Side-chain replacements in an antibody Fv modelled against IF-1

The target is translation initiation factor IF-1 from Petrotoga mobilis: MAKKDVVVMQGYIIEALPNANFKVKLDNGHEILAHISGRMRKNFIKILPGDRVTVEVSVYDLNKGRIVKREKVNKD

The starting Fv, with its heavy and light chains each numbered sequentially: VH: EVQLVQSGAEVKKPGASVKVSCKASGYTLTDYAMHWVRQAPGQGLEWIGGILPLFDYTIYRRKFQGRVTMTADTSTSTVYMELSSLRSEDTAVYYCARLLPDPKMYWGQGTLVTVSS VL: DVQVTQSPSSLSASVGDRVTITCRSSQSIESFFGYLYFSWYLHKPGKAPQLLIYEASSRASGVPDRFSGSGSGTDFTLTISSLQPEDFATYYCMQLGNGQATFGQGTKVEIK

In silico complex, binder last:
Amino acid sequence: MAKKDVVVMQGYIIEALPNANFKVKLDNGHEILAHISGRMRKNFIKILPGDRVTVEVSVYDLNKGRIVKREKVNKD
Amino acid sequence: EVQLVQSGAEVKKPGASVKVSCKASGYTLTDYAMHWVRQAPGQGLEWIGGILPLFDYTIYRRKFQGRVTMTADTSTSTVYMELSSLRSEDTAVYYCARLLPDPKMYWGQGTLVTVSS
Amino acid sequence: DVQVTQSPSSLSASVGDRVTITCRSSQSIESFFGYLYFSWYLHKPGKAPQLLIYEASSRASGVPDRFSGSGSGTDFTLTISSLQPEDFATYYCMQLGNGQATFGQGTKVEIK
Repeated sequence: MAKKDVVVMQGYIIEALPNANFKVKLDNGHEILAHISGRMRKNFIKILPGDRVTVEVSVYDLNKGRIVKREKVNKD
Repeated sequence: EVQLVQSGAEVKKPGASVKVSCKASGYTLTDYAMHWVRQAPGQGLEWIGGILPLFDYTIYRRKFQGRVTMTADTSTSTVYMELSSLRSEDTAVYYCARLLPDPKMYWGQGTLVTVSS
Repeated sequence: DVQVTQSPSSLSASVGDRVTITCRSSQSIESFFGYLYFSWYLHKPGKAPQLLIYEASSRASGVPDRFSGSGSGTDFTLTISSLQPEDFATYYCMQLGNGQATFGQGTKVEIK
């Protein structure tokens, strides 16, 4: 996937959905449906509501994205 | 219904700049990309670049990089394209267009820009 | 930048003829998030381009059955099975990839 096909954004997981899909609220307030990346699935990365994530949002359909990173949890 | 209404024709001298506007109605400007396409006399359609107002994101065809700037004003639902250092080969009709992902294209009426001494 | 080469540049044909127009992309065009970003357009002077085919092979609403699209990867074809008088126009393919829209150079279909 070429880097120009996506805009990289950060956001939070709102809700887990079937088949490794998630509703994500981006930092600009926009909500998308995103699928976990194959690399994250192969590495058994678990995504939960409230997690901060990095998402690749499609420049061709602004409601679709791919979660590529779970940000590390901060202990405050 | 979706409508894209562009500013009127321009006559410019070489070396000047032109700024063309495209006012969108019938949808929320930030929901889609806006693309700019031109057609010079006797030539085919040529993509110039696009803007995603939702992300303040622009991409320009390499040929135009450095001479084109696209901006959006979401409060007026208007996108702008400014082309600088104009040359005679920039004479063309300039269109704004919404190309994605809807199976119907929406095009502005076109803006003739004439570059002549 | 992605290059799209369209052929032929022009052709002369009669009403009833079968017409085939091809586009070849410099990069393979694959589905992206479930959508194939390749389309065909009809363009007449003084009018906006009209979408004919989207996703390489799906006809847009109101487009007659004589128009069909096919292809995958780098090679795509528009076929008009029986040319009609209203089909004399310039045809363009267009692809979206690498954040960009890329048009073929066009095929002018003229009456013989």

Every structure and outcome here is a computed prediction, and none comes from measurement.

1. Q: Light Gly97, in CDR-L3, makes a backbone hydrogen bond to target Tyr60. Is predicted binding better after Gly97Pro, or not? A: Not. It is far worse, and the starting Fv remains the working design. The mutant cannot be placed reliably on the target, so its contacts are unknown. Proline restricts the backbone and lacks an amide hydrogen, either of which could upset the loop's hold on target Tyr60.

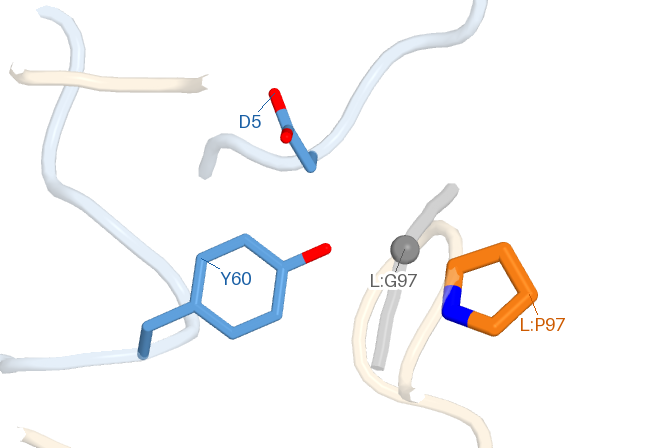
Light Gly97Pro, with the old residue in gray, the new one in orange, and target Asp5 and Tyr60 in blue. These views use one predicted model apiece and draw its polar contacts as dashes; only those that persist from model to model count as bonds in the text.

2. Q: Light Tyr37, in CDR-L1, rests against target Tyr60. Rank Tyr37Phe against the working design: which is predicted to bind more strongly? A: The working design. Phenylalanine still meets target Tyr60, and heavy Pro101 gains contact with target Asp61. Only the hydroxyl is removed, so it probably contributes, though the contacts do not show how.

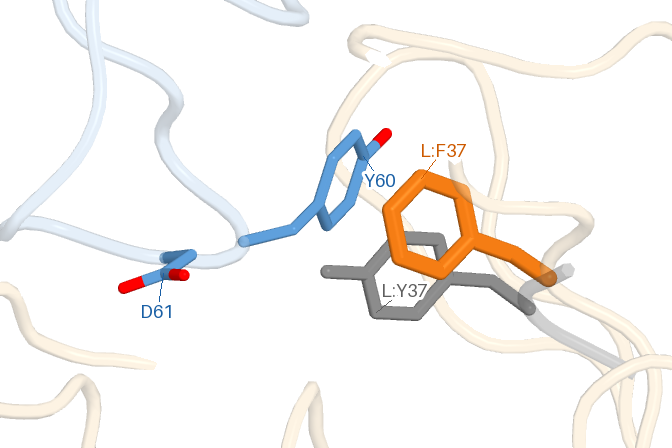
Light Tyr37Phe beside target Tyr60 and Asp61.

3. Q: Light Ser31, in CDR-L1, has no lasting contact with the target. True or false: Ser31Lys would cost the Fv some binding. A: False; predicted binding improves, and Ser31Lys enters the working design. The lysine makes no consistent contact either, but nearby light Phe33 now reaches target His35. The benefit may be indirect, through the way the loop sits.

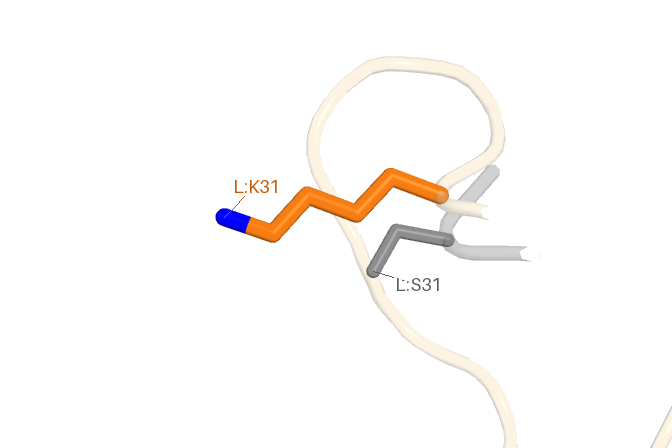
Light Ser31Lys, with no target residue near enough to draw.

4. Q: Heavy Phe55, in CDR-H2, lies against target Val7, Met9, Leu26 and Val57. Does the Phe55Gln mutant lose affinity? A: Yes, predicted affinity falls, and phenylalanine stays. Glutamine keeps only the contact with target Val7. These strand residues form a hydrophobic patch, which a polar amide probably covers less well than an aromatic ring. Heavy Leu100 also loses touch with target Tyr60.

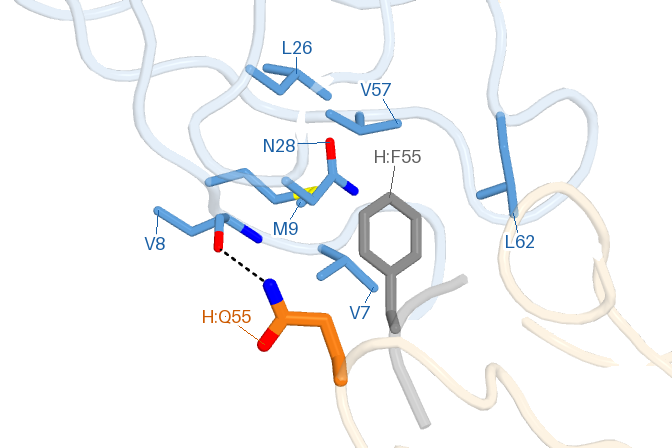
Heavy Phe55Gln among target residues including Val7, Met9, Leu26 and Val57.

5. Q: Light Asn98, in CDR-L3, forms backbone hydrogen bonds to target Asp5 and Tyr60. Which direction does binding move with Asn98Gly? A: Nowhere; the prediction stays about flat, and the replacement is not kept. Glycine makes both bonds too, suggesting that the main chain does the work here.

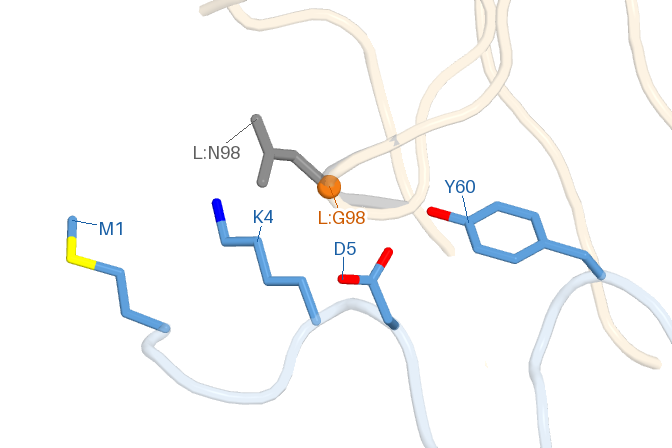
Light Asn98Gly with target Met1, Lys4, Asp5 and Tyr60.

6. Q: Light Glu30, in CDR-L1, does not consistently touch the target. Is binding better after Glu30Thr, or not? A: Not better; it is predicted to be about unchanged, so glutamate stays. Threonine finds no stable partner either, which may explain why removing the charge matters little.

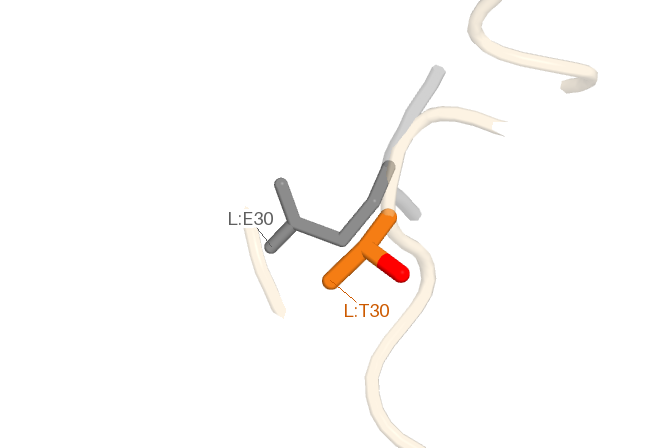
Light Glu30Thr, with no target residue within drawing range.

7. Q: Heavy Thr30, in CDR-H1, only grazes target Leu62. Which binds more strongly, the Thr30Ile mutant or the working design? A: Neither; they look equivalent in the prediction, and threonine is retained. Isoleucine settles against target His30, but this apparently peripheral contact brings no clear advantage.

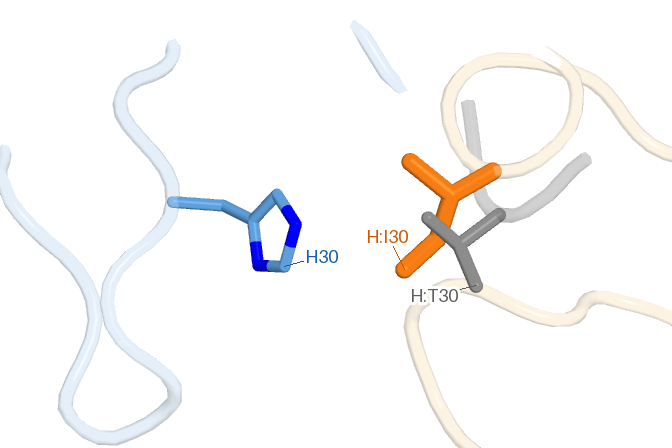
Heavy Thr30Ile next to target His30.

8. Q: Heavy Phe55 covers the patch of target Val7, Met9, Leu26 and Val57. True or false: Phe55Gly would cost some binding. A: True, predicted binding is lost, and the working design stands. Glycine has no lasting contact with the target. Together with the glutamine mutant, this suggests that the patch needs a large nonpolar side chain to bury it.

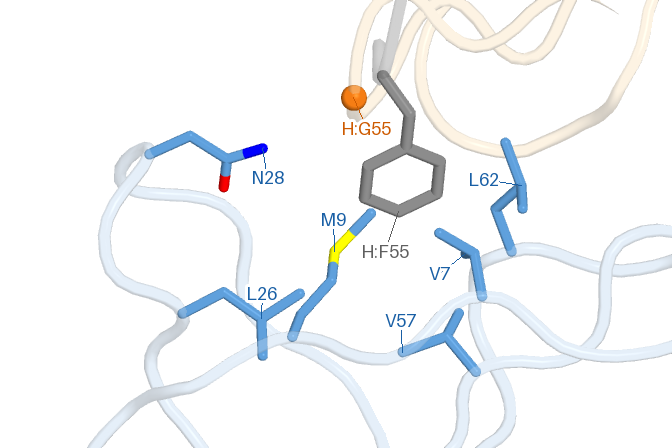
Heavy Phe55Gly with target Val7, Met9, Leu26, Asn28, Val57 and Leu62.

9. Q: Heavy Leu100, in CDR-H3, leans on target Tyr60. Does the Leu100Trp mutant lose affinity? A: No, computed affinity is roughly preserved, though without a gain leucine stays. Tryptophan meets the same target tyrosine. There seems to be room for a larger side chain, but little reward for it.

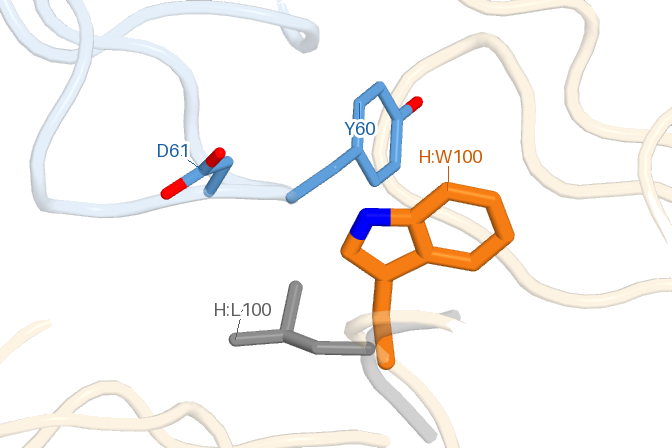
Heavy Leu100Trp beside target Tyr60 and Asp61.

10. Q: Light Phe33, in CDR-L1, lies across target His35, Ser58, Lys64, Gly65 and Arg66. Which direction does binding move with Phe33Leu? A: Predicted binding stays about level, and phenylalanine is kept. Leucine touches only target Lys64 and Gly65. A smaller hydrophobic group apparently covers enough of this strand surface, where the target glycine leaves the backbone accessible.

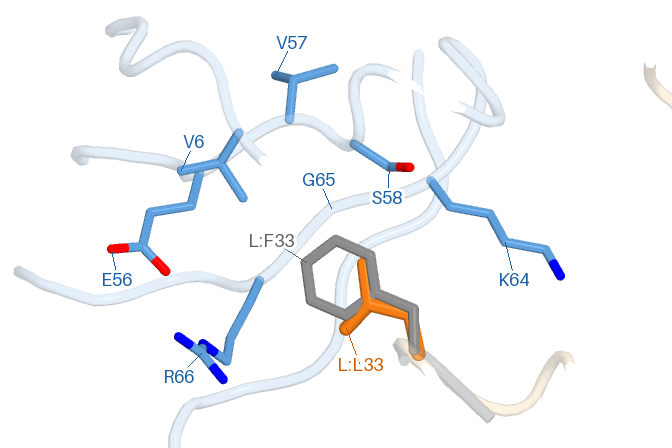
Light Phe33Leu among target residues including Ser58, Lys64, Gly65 and Arg66.

11. Q: Heavy Thr30 has just a glancing contact with target Leu62. Is binding better after Thr30Val, or not? A: Not better; modelled binding is much the same, and valine is not adopted. It resembles threonine in shape and brushes target Leu62 just as lightly, so the hydroxyl seems unimportant here.

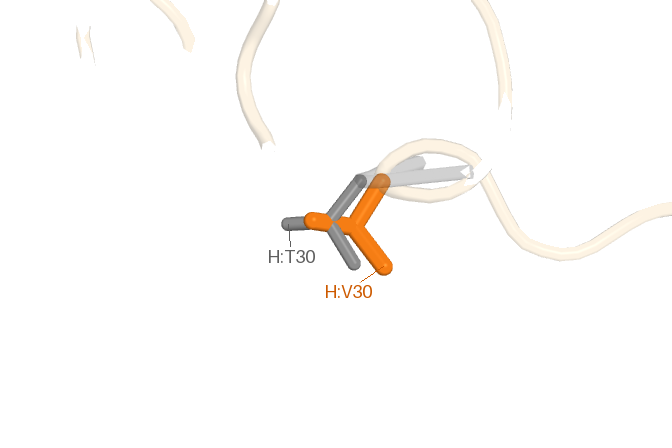
Heavy Thr30Val, with no target residue close enough to show.

12. Q: Light Phe33 contacts target His35, Ser58 and the stretch from Lys64 to Arg66. Rank Phe33Asn against the working design: which is expected to bind more strongly? A: The working design, by a wide margin. Asparagine merely skims target Arg66, although light Phe32 picks up target Val6. Leucine is similar in size and is tolerated, so the loss of nonpolar character is the likelier cause.

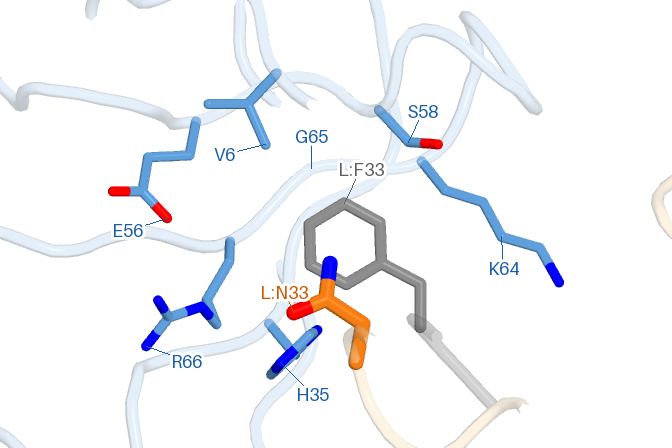
Light Phe33Asn among target residues including Val6, His35, Ser58, Lys64, Gly65 and Arg66.

13. Q: Light Gly97 hydrogen-bonds through its backbone to target Tyr60. True or false: Gly97His would cost some binding. A: False; predicted binding is retained at about the same level, and glycine stays. Histidine keeps the bond, while light Asn98 and Gly99 lose their backbone bonds to target Asp5. A side chain evidently fits, which points to backbone effects as proline's problem.

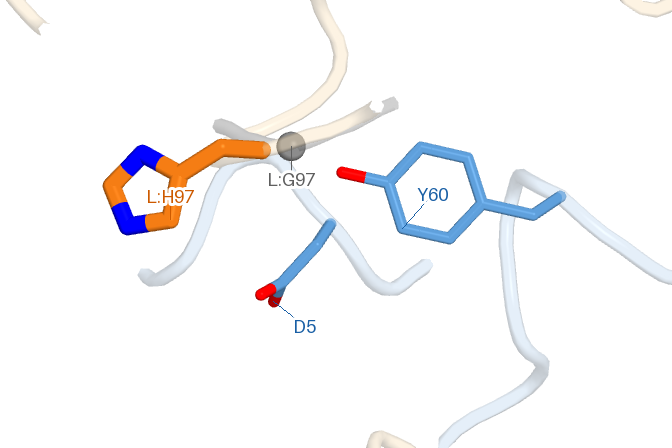
Light Gly97His with target Asp5 and Tyr60.

14. Q: Heavy Leu100 sits against target Tyr60. Does the Leu100Tyr mutant lose affinity? A: No, predicted affinity is about the same, and the working design is unchanged. The new ring contacts target Asp61 instead of Tyr60. As with tryptophan, the exact packing at this position seems to matter little.

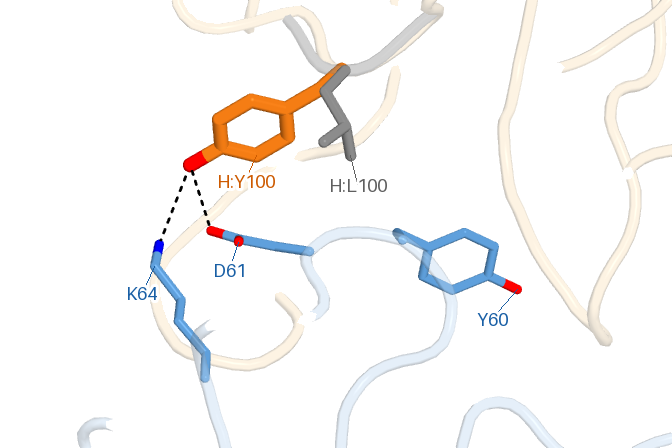
Heavy Leu100Tyr near target Tyr60, Asp61 and Lys64.

15. Q: Heavy Pro103, in CDR-H3, makes no persistent contact with the target. Which direction does binding move with Pro103Gly? A: Sharply upward in the prediction, and Pro103Gly joins the working design. Glycine has no regular target partner either, but contacts shift elsewhere. Heavy Ile59, Leu99 and Pro101 now meet target Lys4, Tyr60 and Asp61, respectively. Heavy Leu100 leaves target Tyr60, and light Asn98 and Gly99 lose their backbone bonds to target Asp5. Exchanging rigid proline for flexible glycine probably lets the loop settle into a better fit.

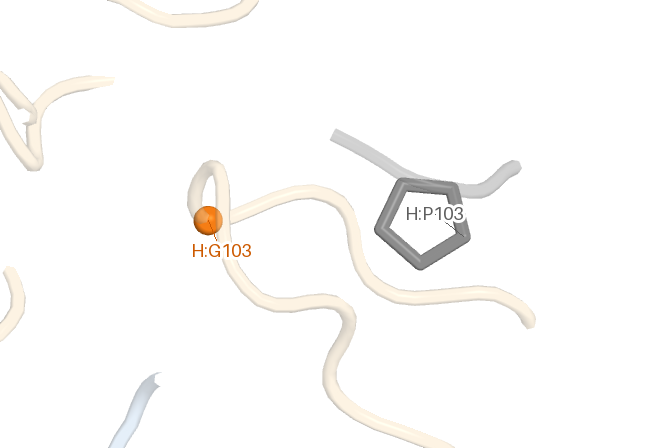
Heavy Pro103Gly, with the earlier Fv superimposed on the new pose and no target residue near enough to draw.

16. Q: Heavy Pro101, in CDR-H3, now rests on target Asp61. Is binding better after Pro101Tyr, or not? A: Not. It is predicted to be far worse, so proline stays. Tyrosine touches and hydrogen-bonds to target Asp61 and Lys64, and the light-chain bonds to target Asp5 return. However, heavy Ile59 and Leu99 lose their new contacts, and light Phe33 loses a backbone hydrogen bond to target Lys64. The local gains probably come at the expense of the overall fit.

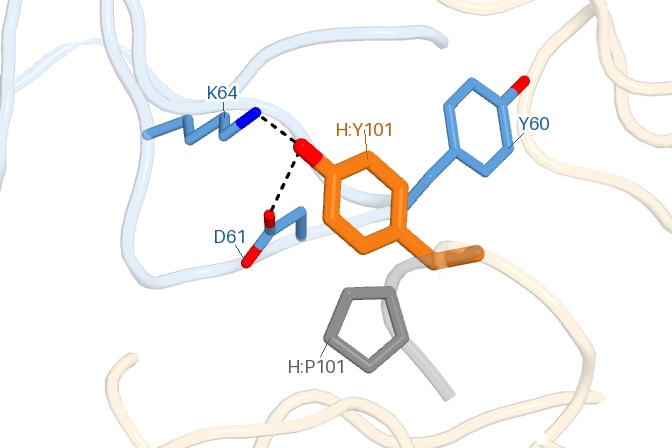
Heavy Pro101Tyr with target Tyr60, Asp61 and Lys64.

17. Q: Light Tyr37 flanks target Tyr60. Which is predicted to bind more strongly, the Tyr37Lys mutant or the working design? A: The working design, by far. Lysine still reaches target Tyr60, and the light-chain bonds to target Asp5 reappear. But light Tyr35 and Phe33 lose their hydrogen bonds to target Asp61 and Lys64, respectively, and heavy Ile59 leaves target Lys4. A flexible, charged side chain probably cannot support this arrangement; given the phenylalanine result, both ring and hydroxyl seem to count.

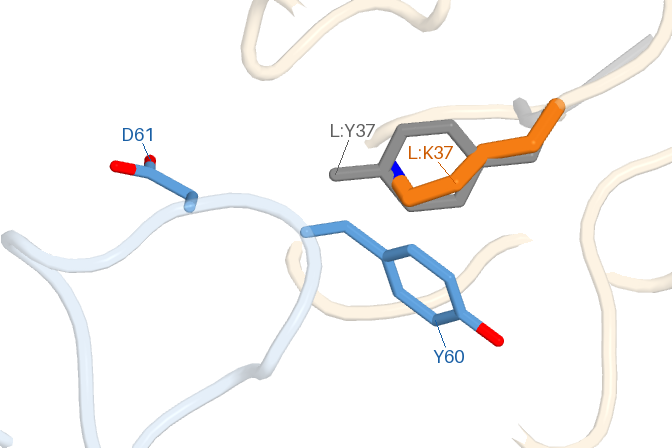
Light Tyr37Lys beside target Tyr60 and Asp61.

The best design combines light Ser31Lys + heavy Pro103Gly and is predicted to bind far better than the starting Fv: VH: EVQLVQSGAEVKKPGASVKVSCKASGYTLTDYAMHWVRQAPGQGLEWIGGILPLFDYTIYRRKFQGRVTMTADTSTSTVYMELSSLRSEDTAVYYCARLLPDGKMYWGQGTLVTVSS VL: DVQVTQSPSSLSASVGDRVTITCRSSQSIEKFFGYLYFSWYLHKPGKAPQLLIYEASSRASGVPDRFSGSGSGTDFTLTISSLQPEDFATYYCMQLGNGQATFGQGTKVEIK

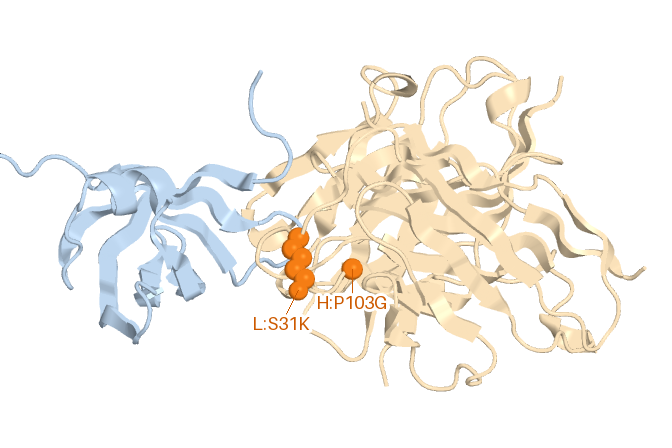
The whole final complex, with the target in pale blue, the Fv in pale orange, and light Ser31Lys + heavy Pro103Gly as orange spheres.

The predictions favor a binder that surrounds the target loop from Val59 to Leu62 and covers the neighboring strands. Target Tyr60 is central: light Tyr37, light Leu96 and heavy Leu99 pack around it, while light residues 97 to 99 supply backbone hydrogen bonds. Heavy Pro101 and light Tyr35 meet target Asp61. Heavy Leu52 and Leu54 cover target Leu62, though no mutant tests them.

On the strands, the favored side chains are hydrophobic: phenylalanine at heavy 55 for the patch around target Val7 and Met9, and phenylalanine or leucine at light 33 over target Lys64 and Gly65. Lysine at light 31 and glycine at heavy 103 are favored without direct contact, probably through loop positioning.

The predictions argue against glutamine or glycine at heavy 55, asparagine at light 33, proline at light 97, tyrosine at heavy 101, and phenylalanine or lysine in place of light Tyr37. They show little benefit from added bulk at heavy 30 or 100, and they favor preserving the fit around target Tyr60, Asp61 and Lys64 over recovering hydrogen bonds to target Asp5.